The target is an SCO4402 family protein from Paracidovorax avenae, possibly a single domain of it. Its binding site spans several helices and adjoining loops, mixing aromatic, polar and charged side chains.

Target sequence: MSERIFKYPFLRRELLMCVQALSDKDYQREAWVNRKFPPGIEWDSLSVAVNFLFNDSGLSDDPAGAVGLFLLENEMDGIIEIMRRMDIIFEKYGDHCSDLDYISRPEWNDVIMSAKSLLALMVENNEKYKFDPSRVD

Starting 65-residue minibinder: MKHFNMMPYVKIFLKIEEVIKKLPEEDQEEALELLEELERRVQEEYKIYKGEVAKDDSYFDRYRR

The two are predicted to dock like this:
């Protein structure tokens, strides 16, 4: 096996898609609420992002364990912050609201802001280390 | 709802790769190919699961430790 910046590049791509979706409220309205998906996406929803961050990726239990696999050390704080801000919303409103309801809450703007900041850092890191997410899978 | 945690599989695959690298070099290629096939199968199952999660927009279950 060749040496790579990420041991599991498909998980890096999944994380990038998740963070990009969380960073873009217009996309959230079009895809999650109106079901108008751009080319290359069959289905997406808030549940996909929540399940990836809190269940599928191990990031909520051990974000440091992802470093070298699909995350860089300087990206950990951003991931933790996004999940913390989402938890505030889920603790306050429960976990059975519609996607429209969640993205309409005032606290959701903080999630978007954190996701934009992390996305910018991840894109800079991808360029610095020559990782091309379009060539994954 | 059925949940899919990728990290137990990743941890197992990392341990298997470590063991494979201790084999004689002539035996490593076939063993790594088998590991790569297992990784592809897990990735394909995750894609199916993600599609199911995306279509269940009236419910999701938040996991935390």
């Amino acid at each position: 096996m060749s040496e790579r910046i990420f041991k599991y590049p498909f998980l890096r791509r999944e994380l990038l898609m998740c963070v990009q979706a969380l960073s873009d409220k217009d996309y959230q309205r079009e895809a999650w609420v109106n079901r108008k998906f751009p080319p290359g996406i069959e289905w997406d929803s808030l549940s996909v992002a929540v399940n990836f961050l809190f269940n599928d990726s191990g990031l909520s239990d051990d974000p440091a364990g992802a470093v070298g696999l699909f995350l860089l050390e300087n990206e950990m704080d951003g991931i933790i912050e996004i999940m913390r801000r989402m938890d505030i919303i889920f603790e306050k409103y429960g976990d059975h609201c519609s996607d429209l309801d969640y993205i309409s809450r005032p606290e959701w703007n903080d999630v978007i802001m954190s996701a934009k900041s992390l996305l910018a850092l991840m894109v800079e890191n991808n360029e610095k280390y020559k990782f091309d997410p379009s060539r994954v899978d | 709802m059925k949940h899919f945690n990728m990290m137990p599989y990743v941890k197992i695959f990392l341990k298997i790769e470590e063991v494979i690298k201790k084999l004689p070099e002539e035996d490593q290629e076939e063993a790594l190919e088998l590991l790569e096939e297992l990784e592809r199968r897990v990735q394909e199952e995750y894609k199916i699961y993600k599609g199911e999660v995306a279509k269940d927009d009236s419910y999701f279950d938040r996991y935390r430790r």

Every structure and outcome here is computed, and none has been measured. Each step mutates the parent, meaning the best binder so far. Mutations always belong to the binder, and target residues are marked as such.

Step 1 combines M7F, D56W and Y63D. In helix 1, M7 rests on target S57; among the loop residues, binder D56 grazes target S47 and Y63 lies against target F54 and N55. Should we expect these mutations to boost binding?

Result: No, a decline is predicted, and the variant has no reliable docking position. Trading an aromatic contact for a charge may hurt, as may the added bulk, but the three effects cannot be separated.

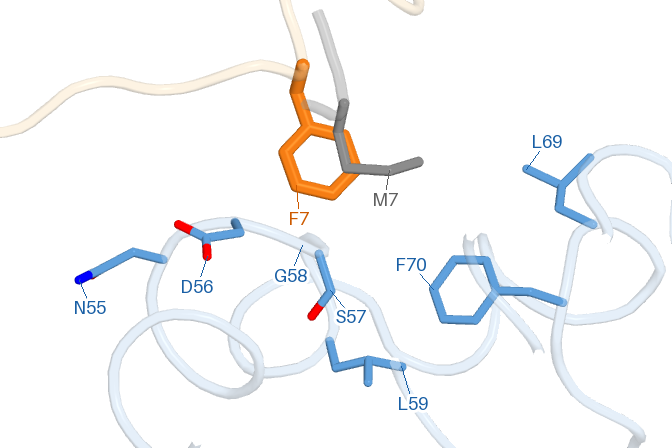
M7F overlaid on the parent's pose near target D56, S57 and L69, with the old side chain gray, the new one orange and target residues blue. These views use one predicted model apiece and draw its polar contacts as dashes; the text counts only contacts that most of the models share.

Step 2 makes E36L and K50W in helix 2. E36 has no steady target contact, while K50 touches target V48 and forms a salt bridge with target E14. Do these mutations reduce predicted affinity?

Result: Yes, sharply, leaving the binder's placement uncertain. Tryptophan cannot supply the positive charge that pairs with target E14, which makes K50W the likelier cause.

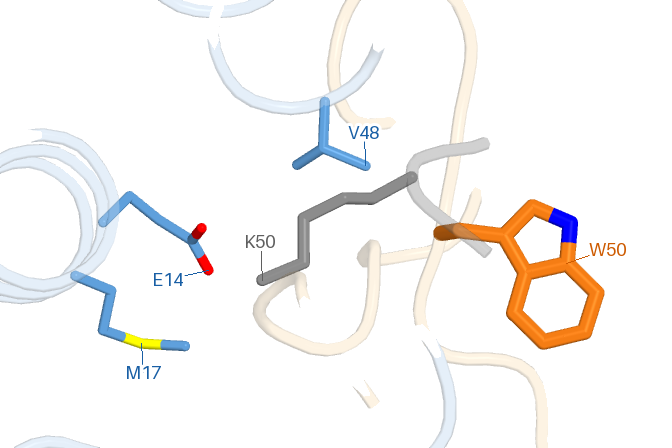
K50W overlaid on the parent's pose beside target E14, M17 and V48.

Step 3 pairs M7A with K50F, replacing the methionine on target S57 and the lysine on target E14 and V48. Would this variant outcompete the parent?

Result: No, it is predicted to lose badly, with no dependable binding mode. Removing the salt bridge is again a plausible reason, although shrinking M7 could contribute.

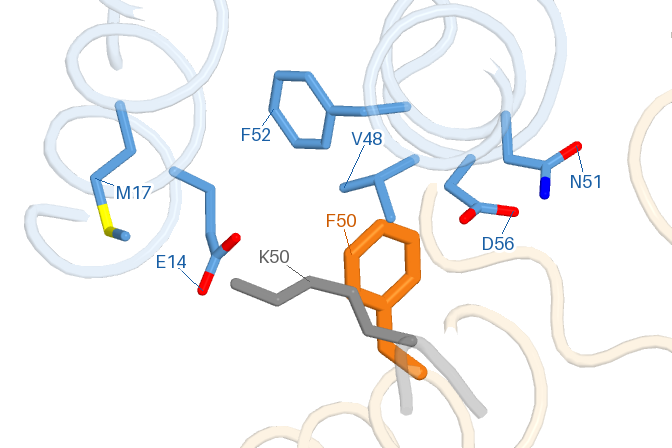
K50F with target E14, M17, V48 and F52.

Step 4 introduces F4Y, E36M and Y63F. Loop residue F4 skims target D56, E36 makes no lasting contact, and Y63 meets target F54 and N55. Is this set deleterious to binding?

Result: Yes, it is predicted to be severely deleterious, and no trustworthy complex emerges. The parent's contacts do not explain so large an effect from such modest changes.

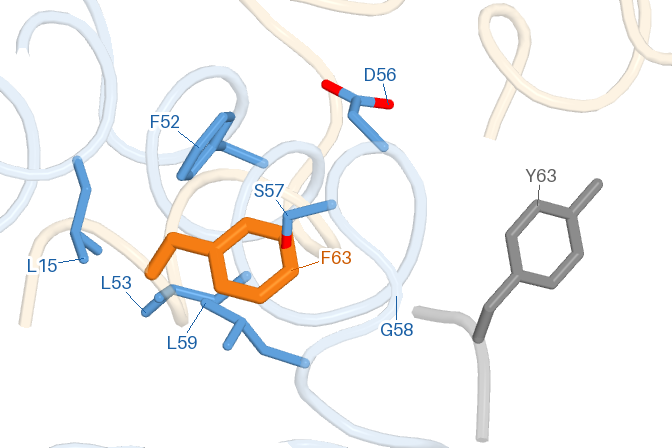
Y63F overlaid on the parent's pose, with target F52, L53, D56 and S57.

Step 5 tests F4M alone, at the loop position that only brushes target D56. Is a boost in binding to be expected?

Result: Yes, the prediction is a boost, and this variant becomes the parent. M4 also just brushes target D56. Binder R62 gains contact with target F54, and binder D61 no longer crowds the like-charged target D95, though R64 loses its salt bridge to target D87. The benefit is probably indirect, perhaps from loops resettling.

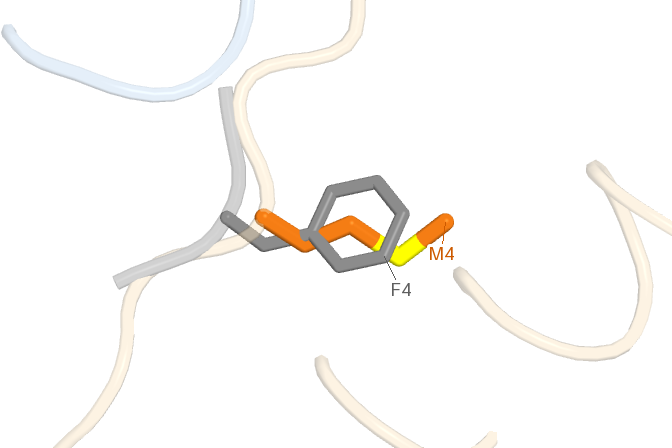
F4M, with no target residue near enough to be drawn.

Step 6 makes L14E and Q43E. L14, in helix 1, nestles against target K7, Y8 and L69; Q43, in helix 2, leans on target F10. Does the pair reduce affinity in the model?

Result: Yes, it reduces it. E43 keeps target F10, but the new glutamate at 14 retains only target Y8. A charge probably suits this largely nonpolar patch less well than leucine does.

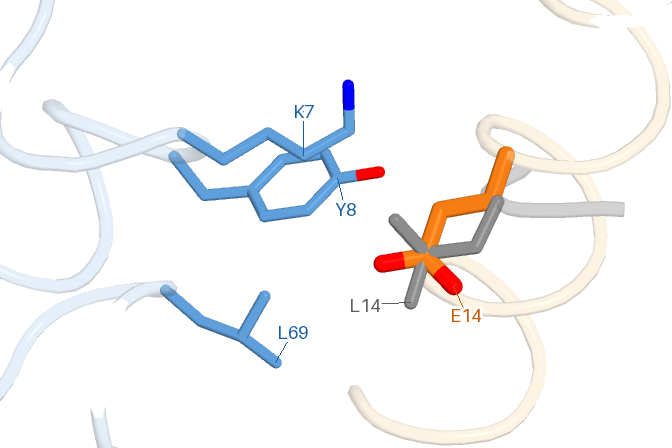
L14E beside target K7, Y8 and L69.

Step 7 is M6F. This helix 1 methionine touches target L11, and its backbone hydrogen-bonds to that of target D56. Would the M6F variant outcompete the parent?

Result: No, the model suggests it would lose. F6 keeps both interactions and adds target F10, yet binder R62 loses target F54 and D87, and binder D61 again approaches target D95. The rigid ring may shift the binder, gaining locally at a cost elsewhere.

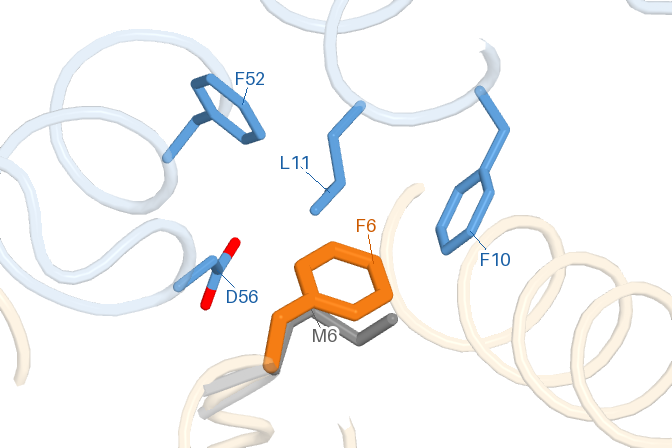
M6F among target F10, L11, F52 and D56.

Step 8 combines E17K with Q43E. E17, in helix 1, forms a salt bridge with target K7, and Q43 sits on target F10. Are these mutations deleterious to binding?

Result: No, they are predicted to be advantageous, and both carry forward. K17 merely grazes target K7 and Y8, but E43 adds a salt bridge to target R13, and binder E39 now hydrogen-bonds to target Y8. These gains may outweigh the lost bridge. Q43E's presence here also points to L14E as the likelier liability in step 6.

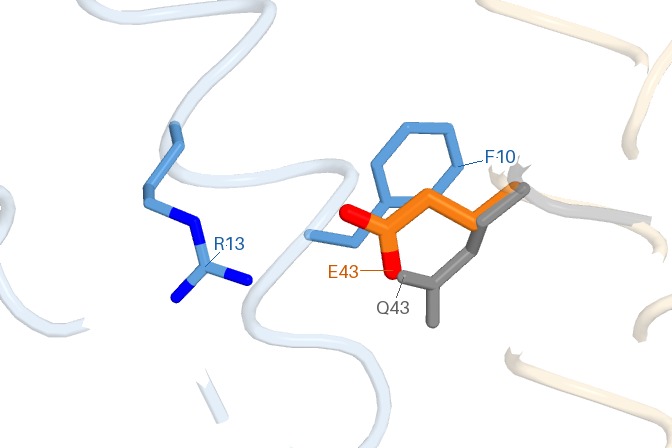
Q43E next to target F10 and R13.

Step 9 makes E39G and K50E in helix 2. E39 touches and hydrogen-bonds to target Y8, while K50 engages target E14 and V48. Should we expect stronger binding?

Result: No, expect a steep decline, with no credible docked arrangement. E50 would face the like charge of target E14, and glycine may loosen the helix. Tryptophan, phenylalanine and glutamate at 50 all accompany large losses, though each comes with a second mutation.

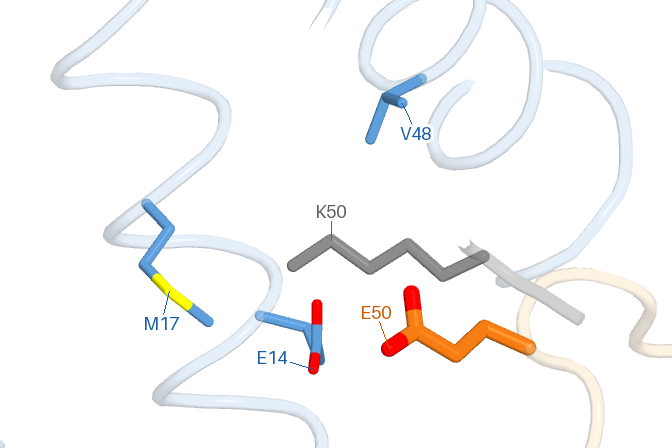
K50E overlaid on the parent's pose near target E14, M17 and V48.

Step 10 changes three loop residues with H3R, Y59R and R62K. H3 hydrogen-bonds to target N51 and touches target N55, Y59 skims target S47, and the R62 backbone hydrogen-bonds to target N55. Do these mutations lower predicted affinity?

Result: No, they raise it, and all three join the parent. R3 keeps the bond to target N51, while K62 has no steady partner. R59 lies along target H96, hydrogen-bonds to target S47 and the C97 backbone, and forms a salt bridge with target D99. A long, positive side chain appears to suit this acidic region, though its share of the gain is not isolated.

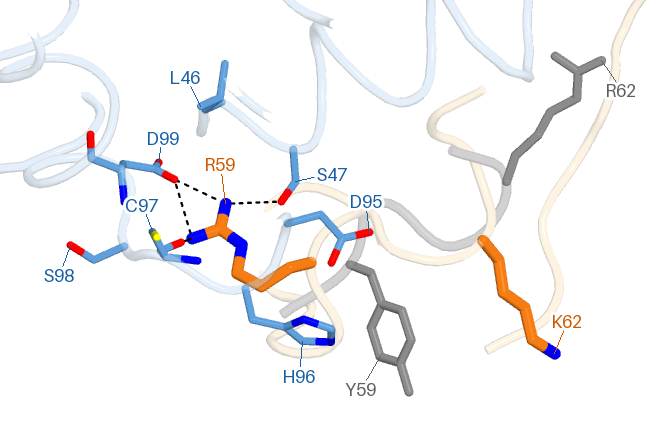
Y59R and R62K, with target S47, H96, C97 and D99.

Step 11 pairs Y46H with D56K. Y46, in helix 2, rests on target E14 and D56 and hydrogen-bonds to the latter; the binder's own D56 grazes target S47. Would this variant beat the parent for the target?

Result: No, it is expected to lose by a wide margin. H46 still touches both acids but hydrogen-bonds to target E14 instead, and K56 finds no stable contact. Binder K50 and V53 both leave target V48, suggesting that helix 2 sits less snugly.

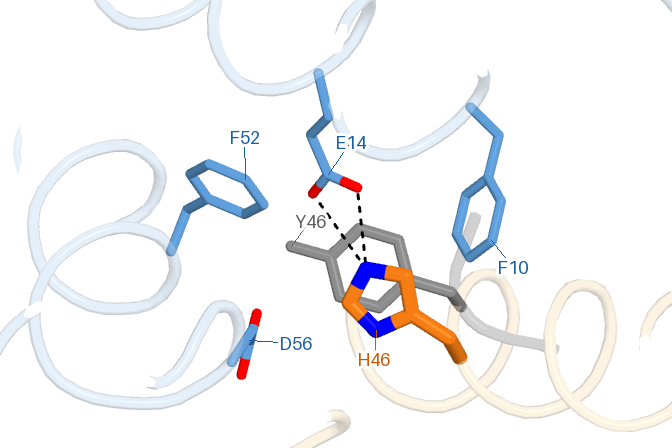
Y46H among target F10, E14, F52 and D56.

Step 12 makes E43H and Y63V. E43 lies on target F10, and Y63 on target N51 and N55. Is the combination harmful to binding?

Result: No, the model finds it advantageous, and it becomes the parent. H43 touches target F10 and Y8, taking over the hydrogen bond to Y8 from binder E39. V63 fits against target V50, N51 and F54. Plausibly the histidine ring suits the aromatic pair while compact valine settles into a nonpolar spot.

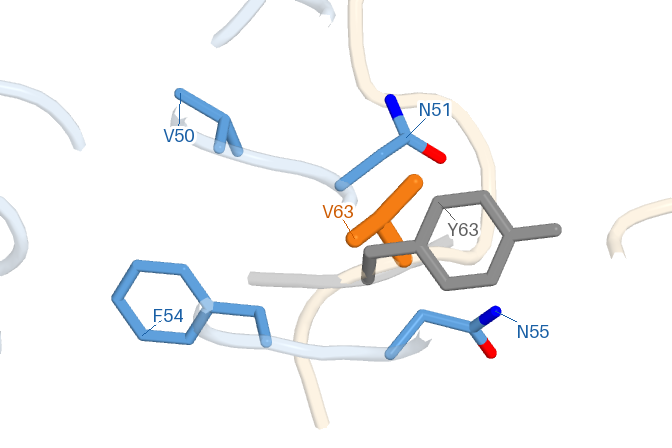
Y63V with target V50, N51, F54 and N55.

Step 13 introduces N5R, Y49R and V53S. Loop residue N5 brushes target N55 and D56. In helix 2, Y49 touches and hydrogen-bonds to target D56, and V53 covers target S47, V48 and N51. Should we expect a boost?

Result: No, expect a decline. R5 stays peripheral, R49 has no steady partner, and S53 only skims target S47 and N51. Binder R3 gains a salt bridge to target D56, but that apparently cannot offset the lost packing.

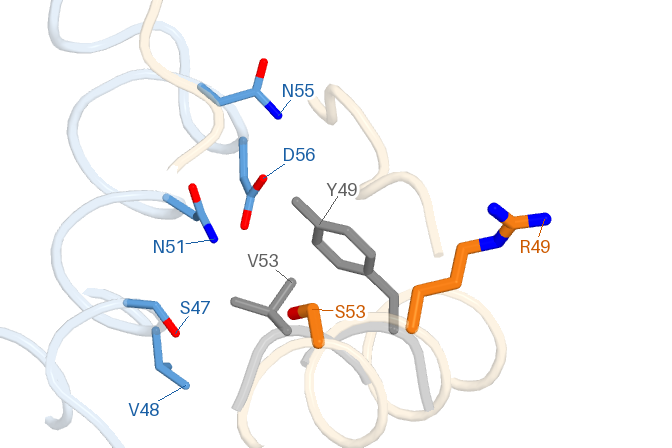
V53S and Y49R near target S47, V48, N51 and D56.

Step 14 combines A54S and F60Y. A54, in helix 2, touches target W43 and D44. Loop residue F60 occupies a pocket formed by target L46, S47, V50, F90, D95 and Y102. Does this pair reduce computed affinity?

Result: Yes, greatly. S54 stays on target W43 and adds a backbone hydrogen bond to it, but Y60 makes no steady target contact. The mostly hydrophobic pocket probably cannot accommodate the extra hydroxyl.

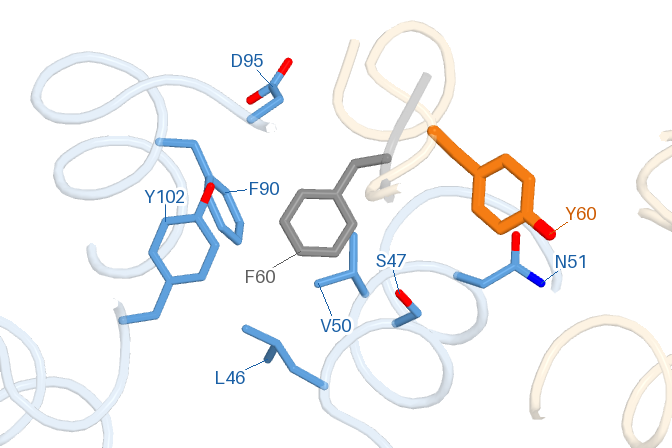
F60Y with target L46, V50, F90, D95 and Y102.

Step 15 makes M4Q and V10I. M4 lightly touches target N55 and D56, and V10, in helix 1, sits against target Y8. Would the variant outcompete its parent?

Result: No, it is predicted to fall far behind. Q4 remains marginal and I10 adds target L11, but binder H43 loses target Y8 and binder Y46 loses target F10. The larger isoleucine may push helix 2 away, although position 4 has mattered before with little direct contact.

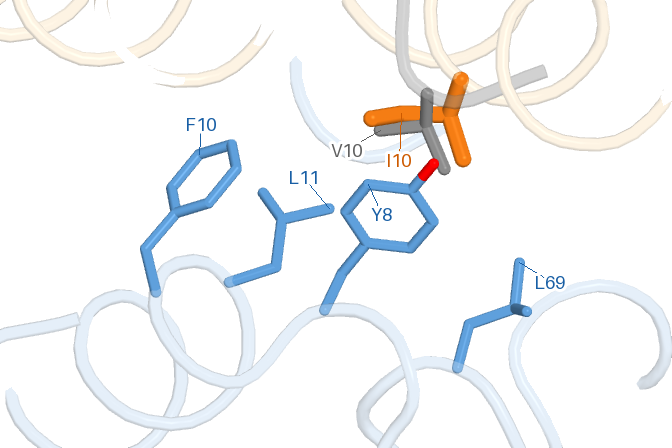
V10I beside target Y8, F10, L11 and L69.

Step 16 restores two starting residues through H43Q and V63Y. H43 engages target Y8 and F10, and V63 meets target V50, N51 and F54. Is this reversal deleterious?

Result: Yes, it is deleterious in the prediction. Q43 keeps only target F10, and Y63 only target N51. This supports the reading of step 12, again without separating the two positions.

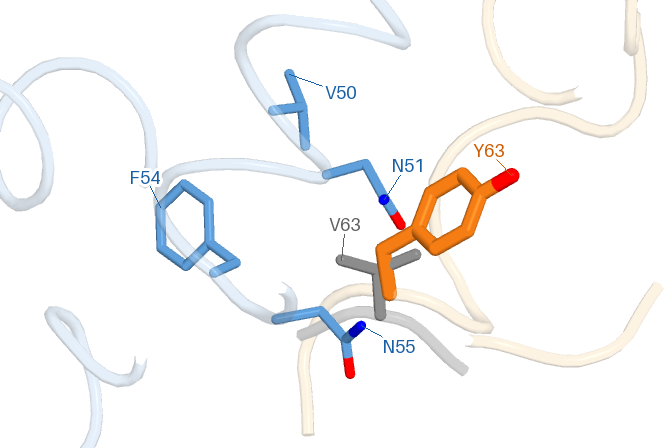
V63Y near target V50, N51, F54 and N55.

Step 17 pairs R59T with F60W. R59 reaches target H96, C97 and D99, while F60 fills the pocket around target L46, F90 and Y102. Is tighter binding to be expected?

Result: No, expect a large drop. T59 only grazes target S47 and N51, whereas W60 keeps most pocket contacts. Losing the arginine's network is a likely cause, though tryptophan may also be too bulky.

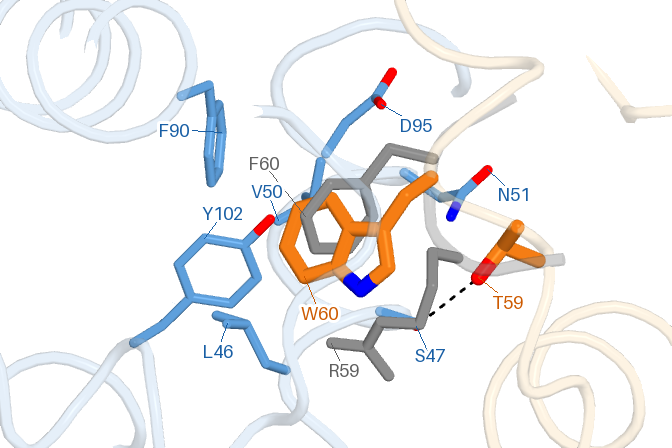
F60W and R59T, with target L46, S47, F90 and Y102.

The best design overall comes from step 12. It carries H3R, F4M, E17K, Q43H, Y59R, R62K and Y63V, and is predicted to bind far better than the start, with a confidently modelled interface.

Final sequence: MKRMNMMPYVKIFLKIKEVIKKLPEEDQEEALELLEELERRVHEEYKIYKGEVAKDDSRFDKVRR

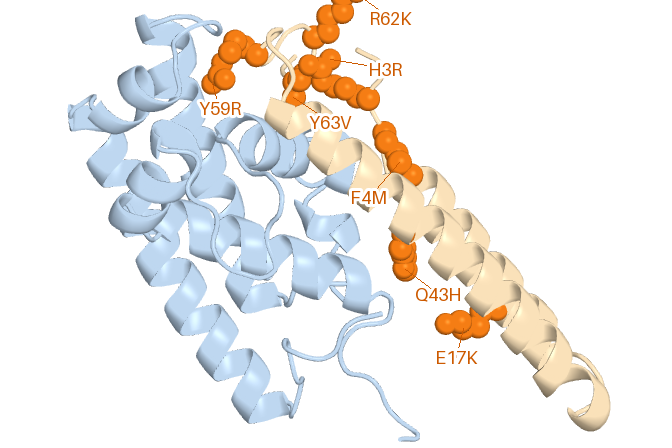
The final complex, with the target pale blue, the binder pale orange and side chains that differ from the start as orange spheres.

The predictions favor a binder that combines closely fitted packing with well-placed positive charges, though most evidence comes from grouped mutations. In the C-terminal loop, they favor phenylalanine at 60 for the pocket lined by target L46, V50, F90 and Y102, arginine at 59 to reach target D99, and compact valine at 63 against target V50 and F54.

Along helix 2, they favor lysine at 50 opposite target E14, tyrosines at 46 and 49 hydrogen-bonding to target D56, valine at 53 over target V48, and histidine at 43 against target Y8 and F10. Near the N-terminus, they favor methionine over phenylalanine at 4 and 6, with nonpolar V10 and L14 facing target Y8 and L69.

The changes to avoid, on these predictions, are removing the positive charge at 50 or 59, putting polar groups at 14, 53 or 60, and enlarging 6, 10 or 60. An added contact at one position can cost better ones elsewhere.